# Side-chain swaps in a nanobody against the MnmE G domain

Target, the TrmE-type G domain of the tRNA modification GTPase MnmE from Nostoc sp.: GLKVAIVGRPNVGKSSLLNAWSQSDRAIVTDLPGTTRDVVESQLVVGGIPVQVLDTAGIRETSDQVEKIGVERSRQAANTADLVLLTIDAATGWTTGDQEIYEQVKHRPLILVMNKIDLVEKQLITSLEYPENITQIVHTAAAQKQGIDSLETAILEIVQ

Starting nanobody (VHH): QVQLQESGGGLVQPGGSLRLSCAASGFTSGIIRSSWVRQAPGEGREWVSSILVSNGDTYYDDSVKGRFTIARDNVKNTLYLLMDSLKSDDTAVYYCTTITESPNGYSSKRVWGQGTQVTVSS

Predicted starting complex, target first:
Amino acid sequence: GLKVAIVGRPNVGKSSLLNAWSQSDRAIVTDLPGTTRDVVESQLVVGGIPVQVLDTAGIRETSDQVEKIGVERSRQAANTADLVLLTIDAATGWTTGDQEIYEQVKHRPLILVMNKIDLVEKQLITSLEYPENITQIVHTAAAQKQGIDSLETAILEIVQ
Amino acid sequence: QVQLQESGGGLVQPGGSLRLSCAASGFTSGIIRSSWVRQAPGEGREWVSSILVSNGDTYYDDSVKGRFTIARDNVKNTLYLLMDSLKSDDTAVYYCTTITESPNGYSSKRVWGQGTQVTVSS
């Protein structure tokens, strides 16, 4: 399947993005007798394509989230990823920390995920600067489950 | 999808002037920002100027401020770069690029033109 790395500075919403994306049964919940489906957080299906999210344990880690650790973790994930979801906080825009992570992952196919759009005005979002080579941008409010369909569409466009 | 086609490049002497054009076609109603970016031989891409569609605000790199003017014709969907007082350092391939927002507002794409060569030499 497609190996996807979700990367970004601490607190940009990587965990919320994974939550919104990985909830395979949030629309339909069934209790089938004698059957338990193992829900592997890292295993998804996007438009019929199997997707594996790399390093979900690192995405869930909440302690000691210093930017240097995030940069190295991003470099390691990008070594095996087919696609990188570079997540930034739309309220802070593109920071030096985002640039450091980008430098480690920019050799891979990449989607920029501008998260937390519910916290900023539209005009600010449209004026945000980011590296010129980034061509696919998705706007999300992951905690509100907004923009996820567009993220899946962007993934399908990159891999097809 | 948006397609971009630049024109107006050429050879010009130092101190001369040139006007670049970039015609946009396709889904042009979604364009929210238009820019010129240049690339000299053996160098990376260098942002030159941008214009926001919503309010017409313009922005320039310091190296071109006062010499270059970006403008957009919203009716013809054509972006311009008026270049005055050209220097040898302005020699580059000039690219038109746009950010286009999807109708639902949850995605954007950057689209590039093919570039037009500007050569400033005596």

The site centers on a target strand, Gln136 to His139, and nearby loops and helices. The binder's CDR3 runs alongside it, with Tyr106, Ser108 and Arg110 pairing backbone to backbone with target His139, Ile137 and Thr135. CDR1 lies near target Thr126 and Leu128, while binder Glu101, Lys109 and Arg110 form salt bridges with target Lys122, Glu157 and Glu132, respectively.

All structures and binding effects here are computed predictions, not experimental measurements. Numbering is sequential along each chain and follows no antibody scheme. Swaps are always in the binder, and each variant is compared with the parent sequence, the best design so far.

## 1. R33K/L52K/P103S/S107A

Binder Arg33 in CDR1 hydrogen-bonds to the backbone of target Thr126 and Leu128, and Leu52 in CDR2 grazes target Thr126 and Ser127. In CDR3, Pro103 has no steady partner and Ser107 rests against target Val138.

The variant scores about level with the parent sequence and is not kept. Lys33 trades the backbone bonds for a salt bridge to target Glu129, Lys52 and Ala107 make only light contact, and Ser103 stays free. Binder Ser108 and Arg110 lose their packing against target Ile137 and Thr135, so gains and losses may cancel.

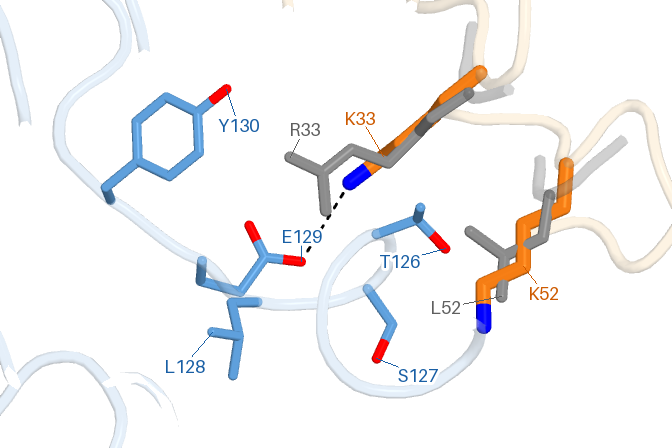
R33K and L52K near target Thr126 to Tyr130, with old side chains gray, new ones orange and target residues blue. In every panel, a dashed line is a polar contact in that particular model; the text counts only contacts that most of the models share.

## 2. I32T/R33K/S107A/S108P

Two repeated swaps are joined by changes at Ile32, which leans on target Thr126, and Ser108, which pairs with target Ile137 and hydrogen-bonds to His139.

This variant is far inferior by the score and is dropped. It cannot be placed reliably on the target. Proline is a plausible cause because it lacks the backbone NH used in strand pairing, though its effect is not isolated.

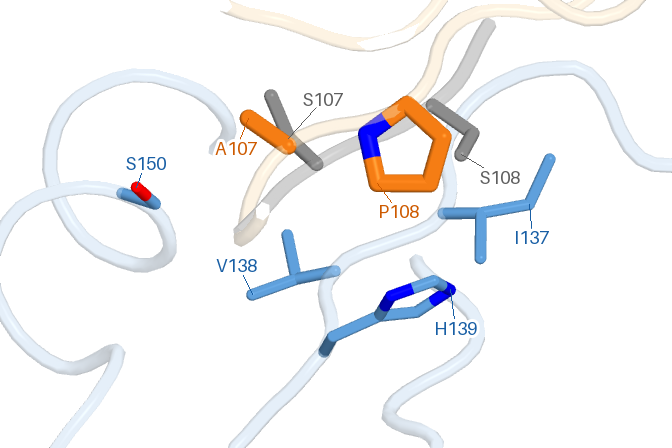
S108P and S107A beside target Ile137, Val138, His139 and Ser150.

## 3. N55H/I99F/S107H/R110W

Asn55 in CDR2 and Ile99 in CDR3 brush target Gln123 and Tyr130, respectively. Binder Ser107 meets target Val138, and Arg110 lies against target Glu132 and Thr135.

The combination scores far below the parent sequence, which stays. No dependable binding mode emerges. Tryptophan cannot replace the salt bridge to Glu132, and the added rings may crowd the site, but these explanations cannot be separated.

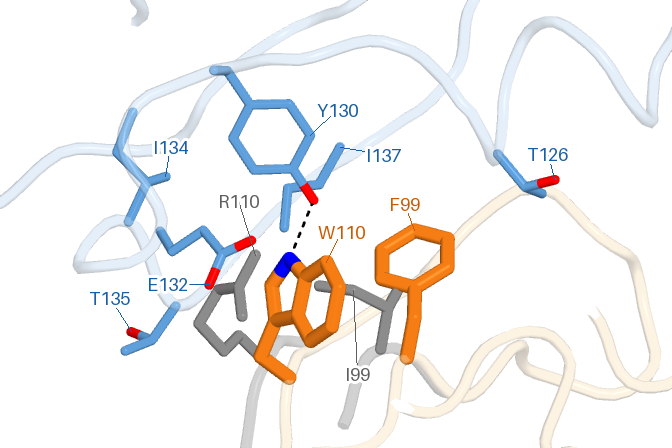
R110W and I99F with target residues including Tyr130, Glu132 and Thr135.

## 4. S107A

This single swap removes the hydroxyl from Ser107, which sits against target Val138.

The score is essentially unchanged, and the parent sequence stands. Ala107 lightly touches target Ile137, Val138, His139 and Ser150, while binder Ser54 gains a hydrogen bond to target Gln123. The hydroxyl at 107 appears dispensable.

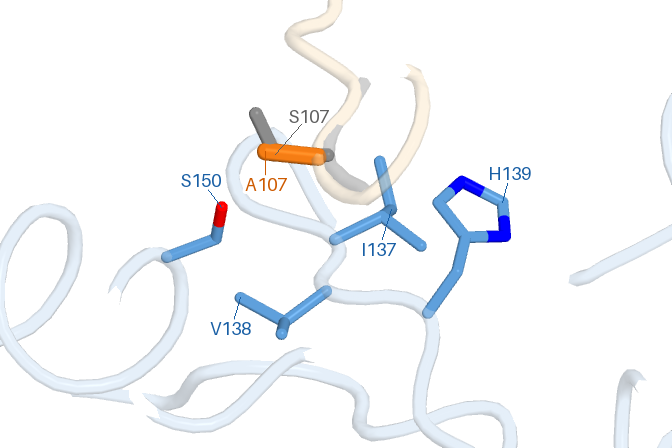
S107A beside target Ile137 to His139 and Ser150.

## 5. R110M

Methionine replaces Arg110, which forms a salt bridge with target Glu132 and both contacts and pairs with target Thr135.

The swap is predicted to destabilize the complex severely and is discarded. The binder's position becomes uncertain. Methionine is long and flexible but neutral, which suggests that arginine's charged tip helps secure this end of the paired strand.

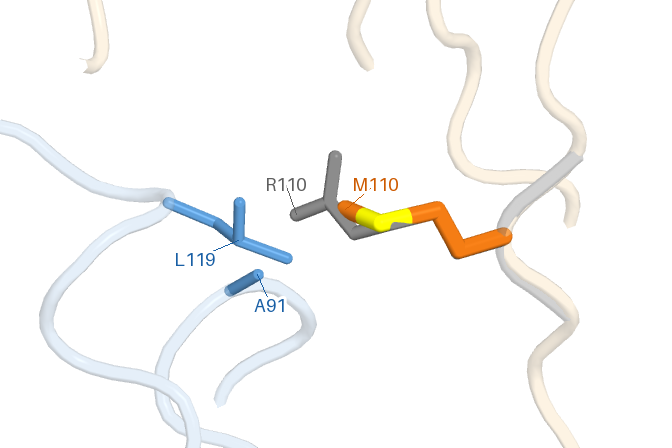
R110M, with the old binder laid onto the new pose near target Ala91 and Leu119.

## 6. R33G

Glycine removes the Arg33 side chain, which reaches the backbone of target Thr126 and Leu128.

By the score, the variant is far inferior, so Arg33 stays. There is no trustworthy pose to inspect. Loss of a donor for the target's carbonyls is a likely cause, and glycine may also loosen CDR1.

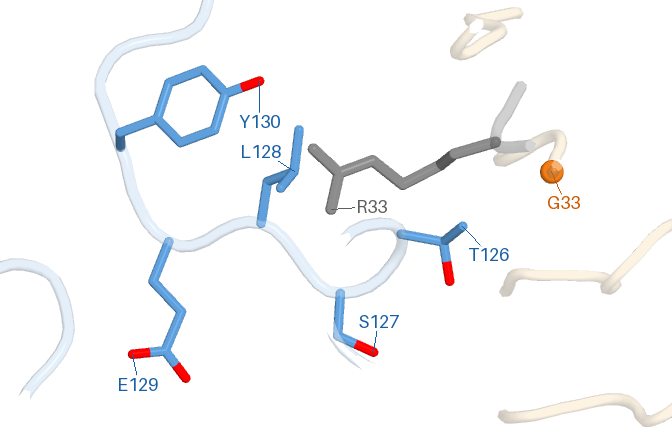
R33G near target Thr126 to Tyr130.

## 7. R33Y

Tyrosine takes the place of the same arginine, again facing the backbone of target Thr126 and Leu128.

It scores far below the parent sequence and is set aside, with no well-defined placement. Bulk alone seems insufficient: a rigid, neutral ring probably cannot approach the carbonyls as a flexible, positive side chain does.

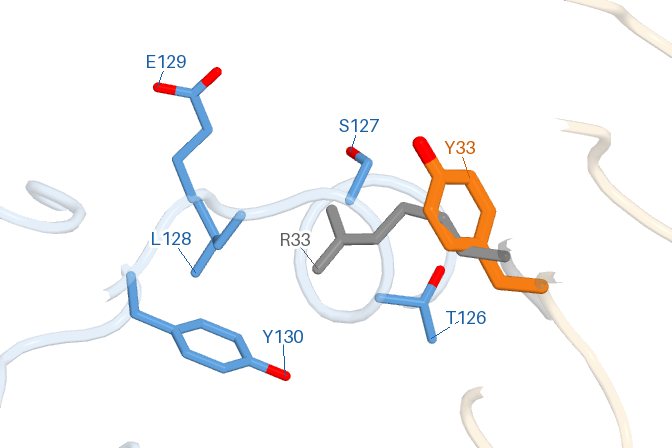
R33Y near target Thr126 to Tyr130.

## 8. R33Y/L52P/G56D/Y106L

R33Y returns with CDR2 swaps at the lightly engaged Leu52 and at Gly56, which lacks a steady contact. The fourth site, Tyr106, nestles against target Ile117, Gln146 and Gly147 and pairs with His139.

The set is predicted to destabilize the complex greatly and is not carried forward. Its contacts cannot be assigned with confidence. R33Y alone causes a large loss, so little can be concluded about the other swaps.

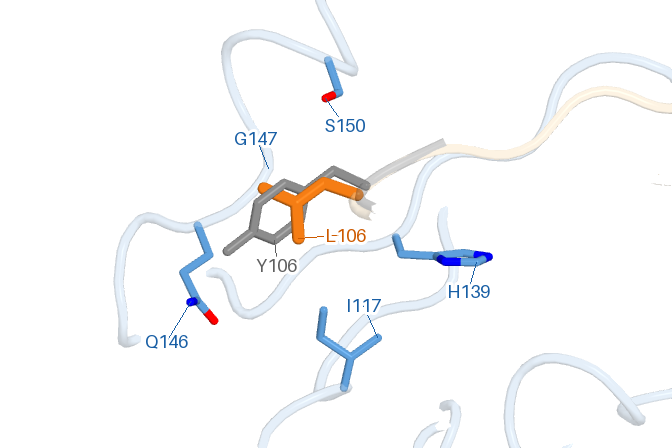
Y106L among target Ile117, His139, Gln146, Gly147 and Ser150.

## 9. R33W/N55Y/N104T/Y106Q

These swaps alter Arg33 at the target backbone, Asn55 near target Gln123, and Tyr106 against target Ile117. They also replace Asn104 in CDR3, which hydrogen-bonds to target Ser150.

The parent sequence is far superior by the score and remains. The variant finds no convincing pose. Another aromatic residue at 33 could account for this, although disturbed CDR3 contacts may contribute.

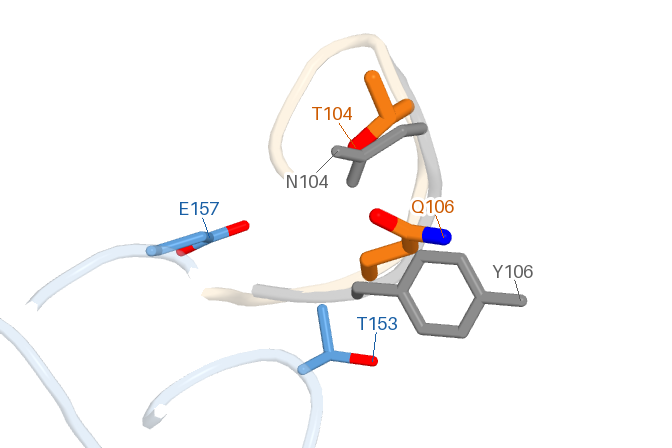
Y106Q and N104T, with the old binder laid onto the new pose near target Thr153 and Glu157.

## 10. E101F

Phenylalanine replaces Glu101 in CDR3, the salt-bridge partner of target Lys122.

The two sequences score about alike, and Glu101 is retained. The ring lies against target Lys122, Ile125, Thr126 and His139. Binder Ile99 settles onto target Tyr130, and Ser108 shifts its packing from target Ile137 to His139. Nonpolar contact apparently makes up for the lost charge pair.

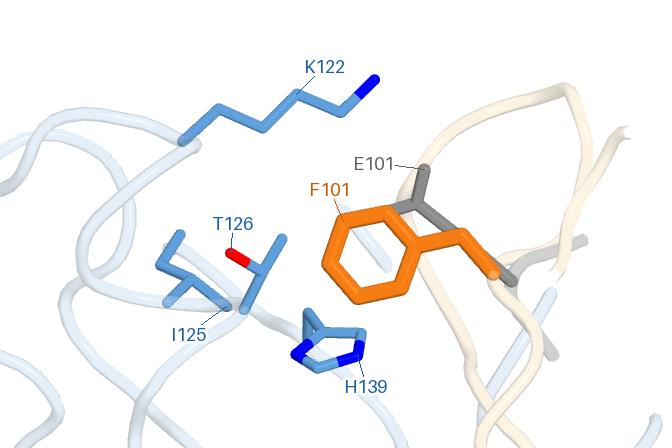
E101F with target Lys122, Ile125, Thr126 and His139.

## 11. I32T

Ile32 in CDR1, which rests on target Thr126, becomes threonine.

The variant scores above the parent sequence and takes its place. Thr32 still contacts Thr126, so the contacts do not explain the gain. A smaller, more polar residue that keeps the branched shape may better suit this polar neighbor.

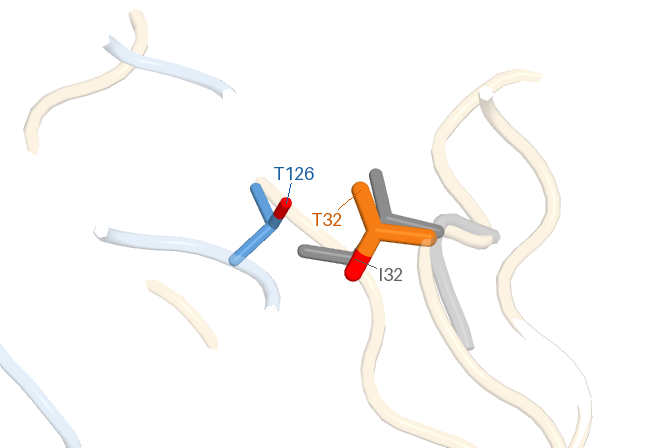
I32T beside target Thr126.

## 12. S107A

With Thr32 in place, Ser107 only skims target Ile137, Val138, His139 and Ser150. Alanine replaces it again.

The swap is neutral by the score and is not adopted. Ala107 keeps the same light contacts, consistent with either small residue fitting here.

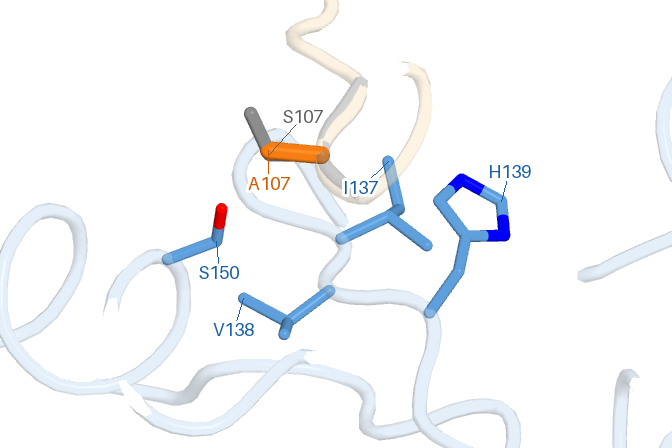
S107A near target Ile137, Val138, His139 and Ser150.

## 13. S108A

Alanine replaces Ser108, which pairs with and lies against target Ile137 and hydrogen-bonds to target His139.

The score hardly moves, leaving the parent sequence in place. Ala108 preserves the backbone pairing but loses the other contacts. Binder Gly105 gains a backbone hydrogen bond to target His139, and framework Val37 and Arg45 pack against target Glu132. The backbone at 108 seems to matter more than the hydroxyl.

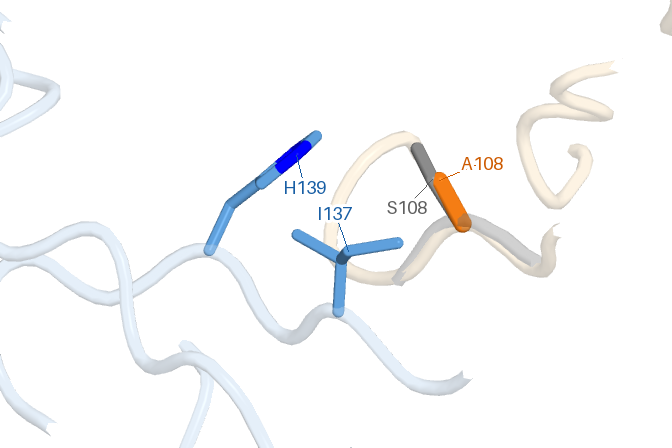
S108A with target Ile137 and His139.

## 14. T32Y/R33W/E101K/Y106L

Thr32 and Arg33 engage the target from Thr126 to Leu128, Glu101 pairs with target Lys122, and Tyr106 covers target Ile117, Gln146 and Gly147.

A large destabilization of the complex is predicted, and the variant is dropped. No reliable arrangement is found. Bulky CDR1 rings may fit poorly, Lys101 may repel target Lys122, and leucine offers less surface than tyrosine, but no single cause is isolated.

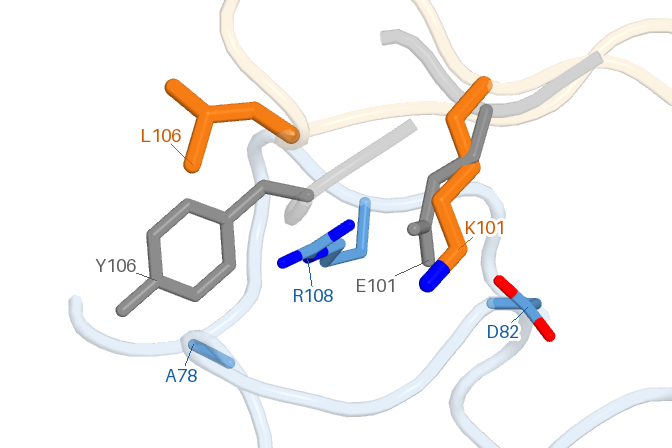
Y106L and E101K, with the old binder laid onto the new pose near target Ala78, Asp82 and Arg108.

## 15. R33K

Lysine replaces Arg33, which in this parent sequence hydrogen-bonds to the backbone of target Thr126, Ser127 and Leu128 and lies against Ser127.

The swap is predicted to stabilize the complex and joins I32T in the parent sequence. Lys33 keeps the bonds to Thr126 and Leu128 and adds a salt bridge to target Glu129, the likely source of the gain. In variant 1, amid other swaps, that bridge comes without the backbone bonds, so having both may matter.

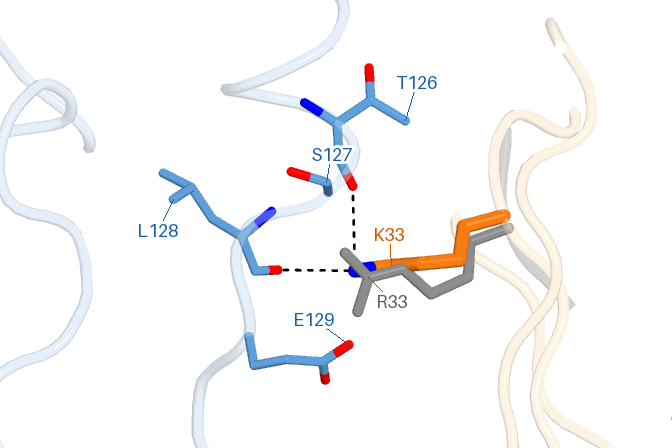
R33K with target Thr126, Ser127, Leu128 and Glu129.

## 16. S29D/L52I/D57V/S107A

Ser29 in CDR1 and Asp57 in CDR2 have no lasting target contacts. Leu52 now rests on target Ser127, and Ser107 remains lightly engaged around target Val138.

The variant is slightly superior by the score, and all four swaps carry forward. Ile52 packs against target Thr126, Asp29 and Val57 find no steady partners, and Ala107 keeps its light contacts. The shift at 52 might explain the small gain, but it is not tested alone.

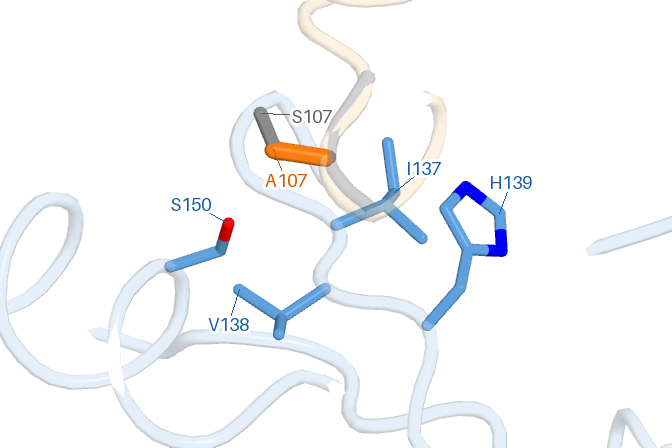
S107A alongside target Ile137 to His139 and Ser150.

## 17. S108A

Alanine is tried in the updated parent sequence, where Ser108 still engages target Ile137 and His139.

The result is roughly a tie by the score, so serine stays. Ala108 retains both pairing and packing with Ile137 but loses the His139 bond. Binder Gly105 again bonds to His139, and framework Val37 and Trp47 meet target Glu132, perhaps compensating.

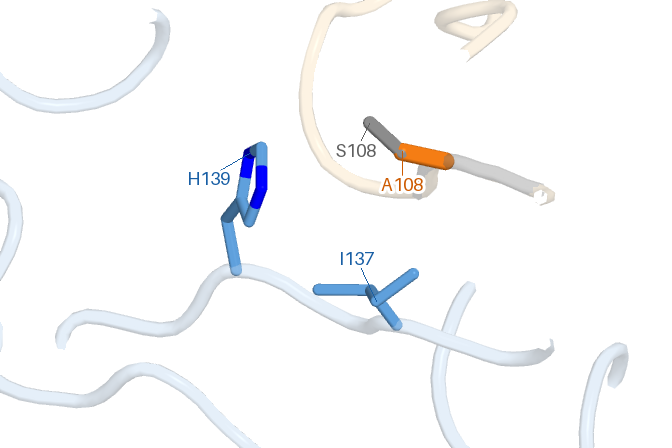
S108A beside target Ile137 and His139.

## The resulting design

The overall best is variant 16: QVQLQESGGGLVQPGGSLRLSCAASGFTDGITKSSWVRQAPGEGREWVSSIIVSNGVTYYDDSVKGRFTIARDNVKNTLYLLMDSLKSDDTAVYYCTTITESPNGYASKRVWGQGTQVTVSS

It carries S29D/I32T/R33K/L52I/D57V/S107A and scores far above the starting nanobody, with moderate confidence in its predicted interface. In the final model, Lys33 bonds to the backbone of target Leu128, but its bridge to Glu129 is not evident, so that explanation remains tentative.

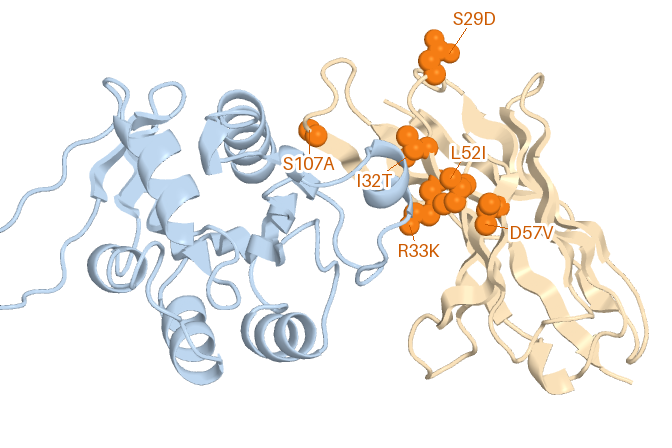
The final complex, with the target pale blue, the binder pale orange and side chains that differ from the start as orange spheres.

## What this target wants from a binder

The predictions favor a CDR3 whose backbone at 106, 108 and 110 pairs with target His139, Ile137 and Thr135. Arginine is favored at 110, beside target Glu132. Binder Tyr106 and framework Trp112 supply aromatic packing, Asn104 bonds to target Ser150, and Lys109 pairs with target Glu157, though none of these four is tested alone.

Near target Thr126 to Glu129, the predictions favor a flexible, positive donor at binder position 33, with lysine preferred once Thr32 is present. Threonine outperforms isoleucine at 32, while the case for Ile52 is weaker. Serine or alanine serves at 107 and 108, and position 101 accepts glutamate or phenylalanine.

The clearest things to avoid are glycine or an aromatic ring at 33 and a neutral replacement for Arg110. Proline at 108 is also suspect, since the three swaps accompanying it all appear in the best design.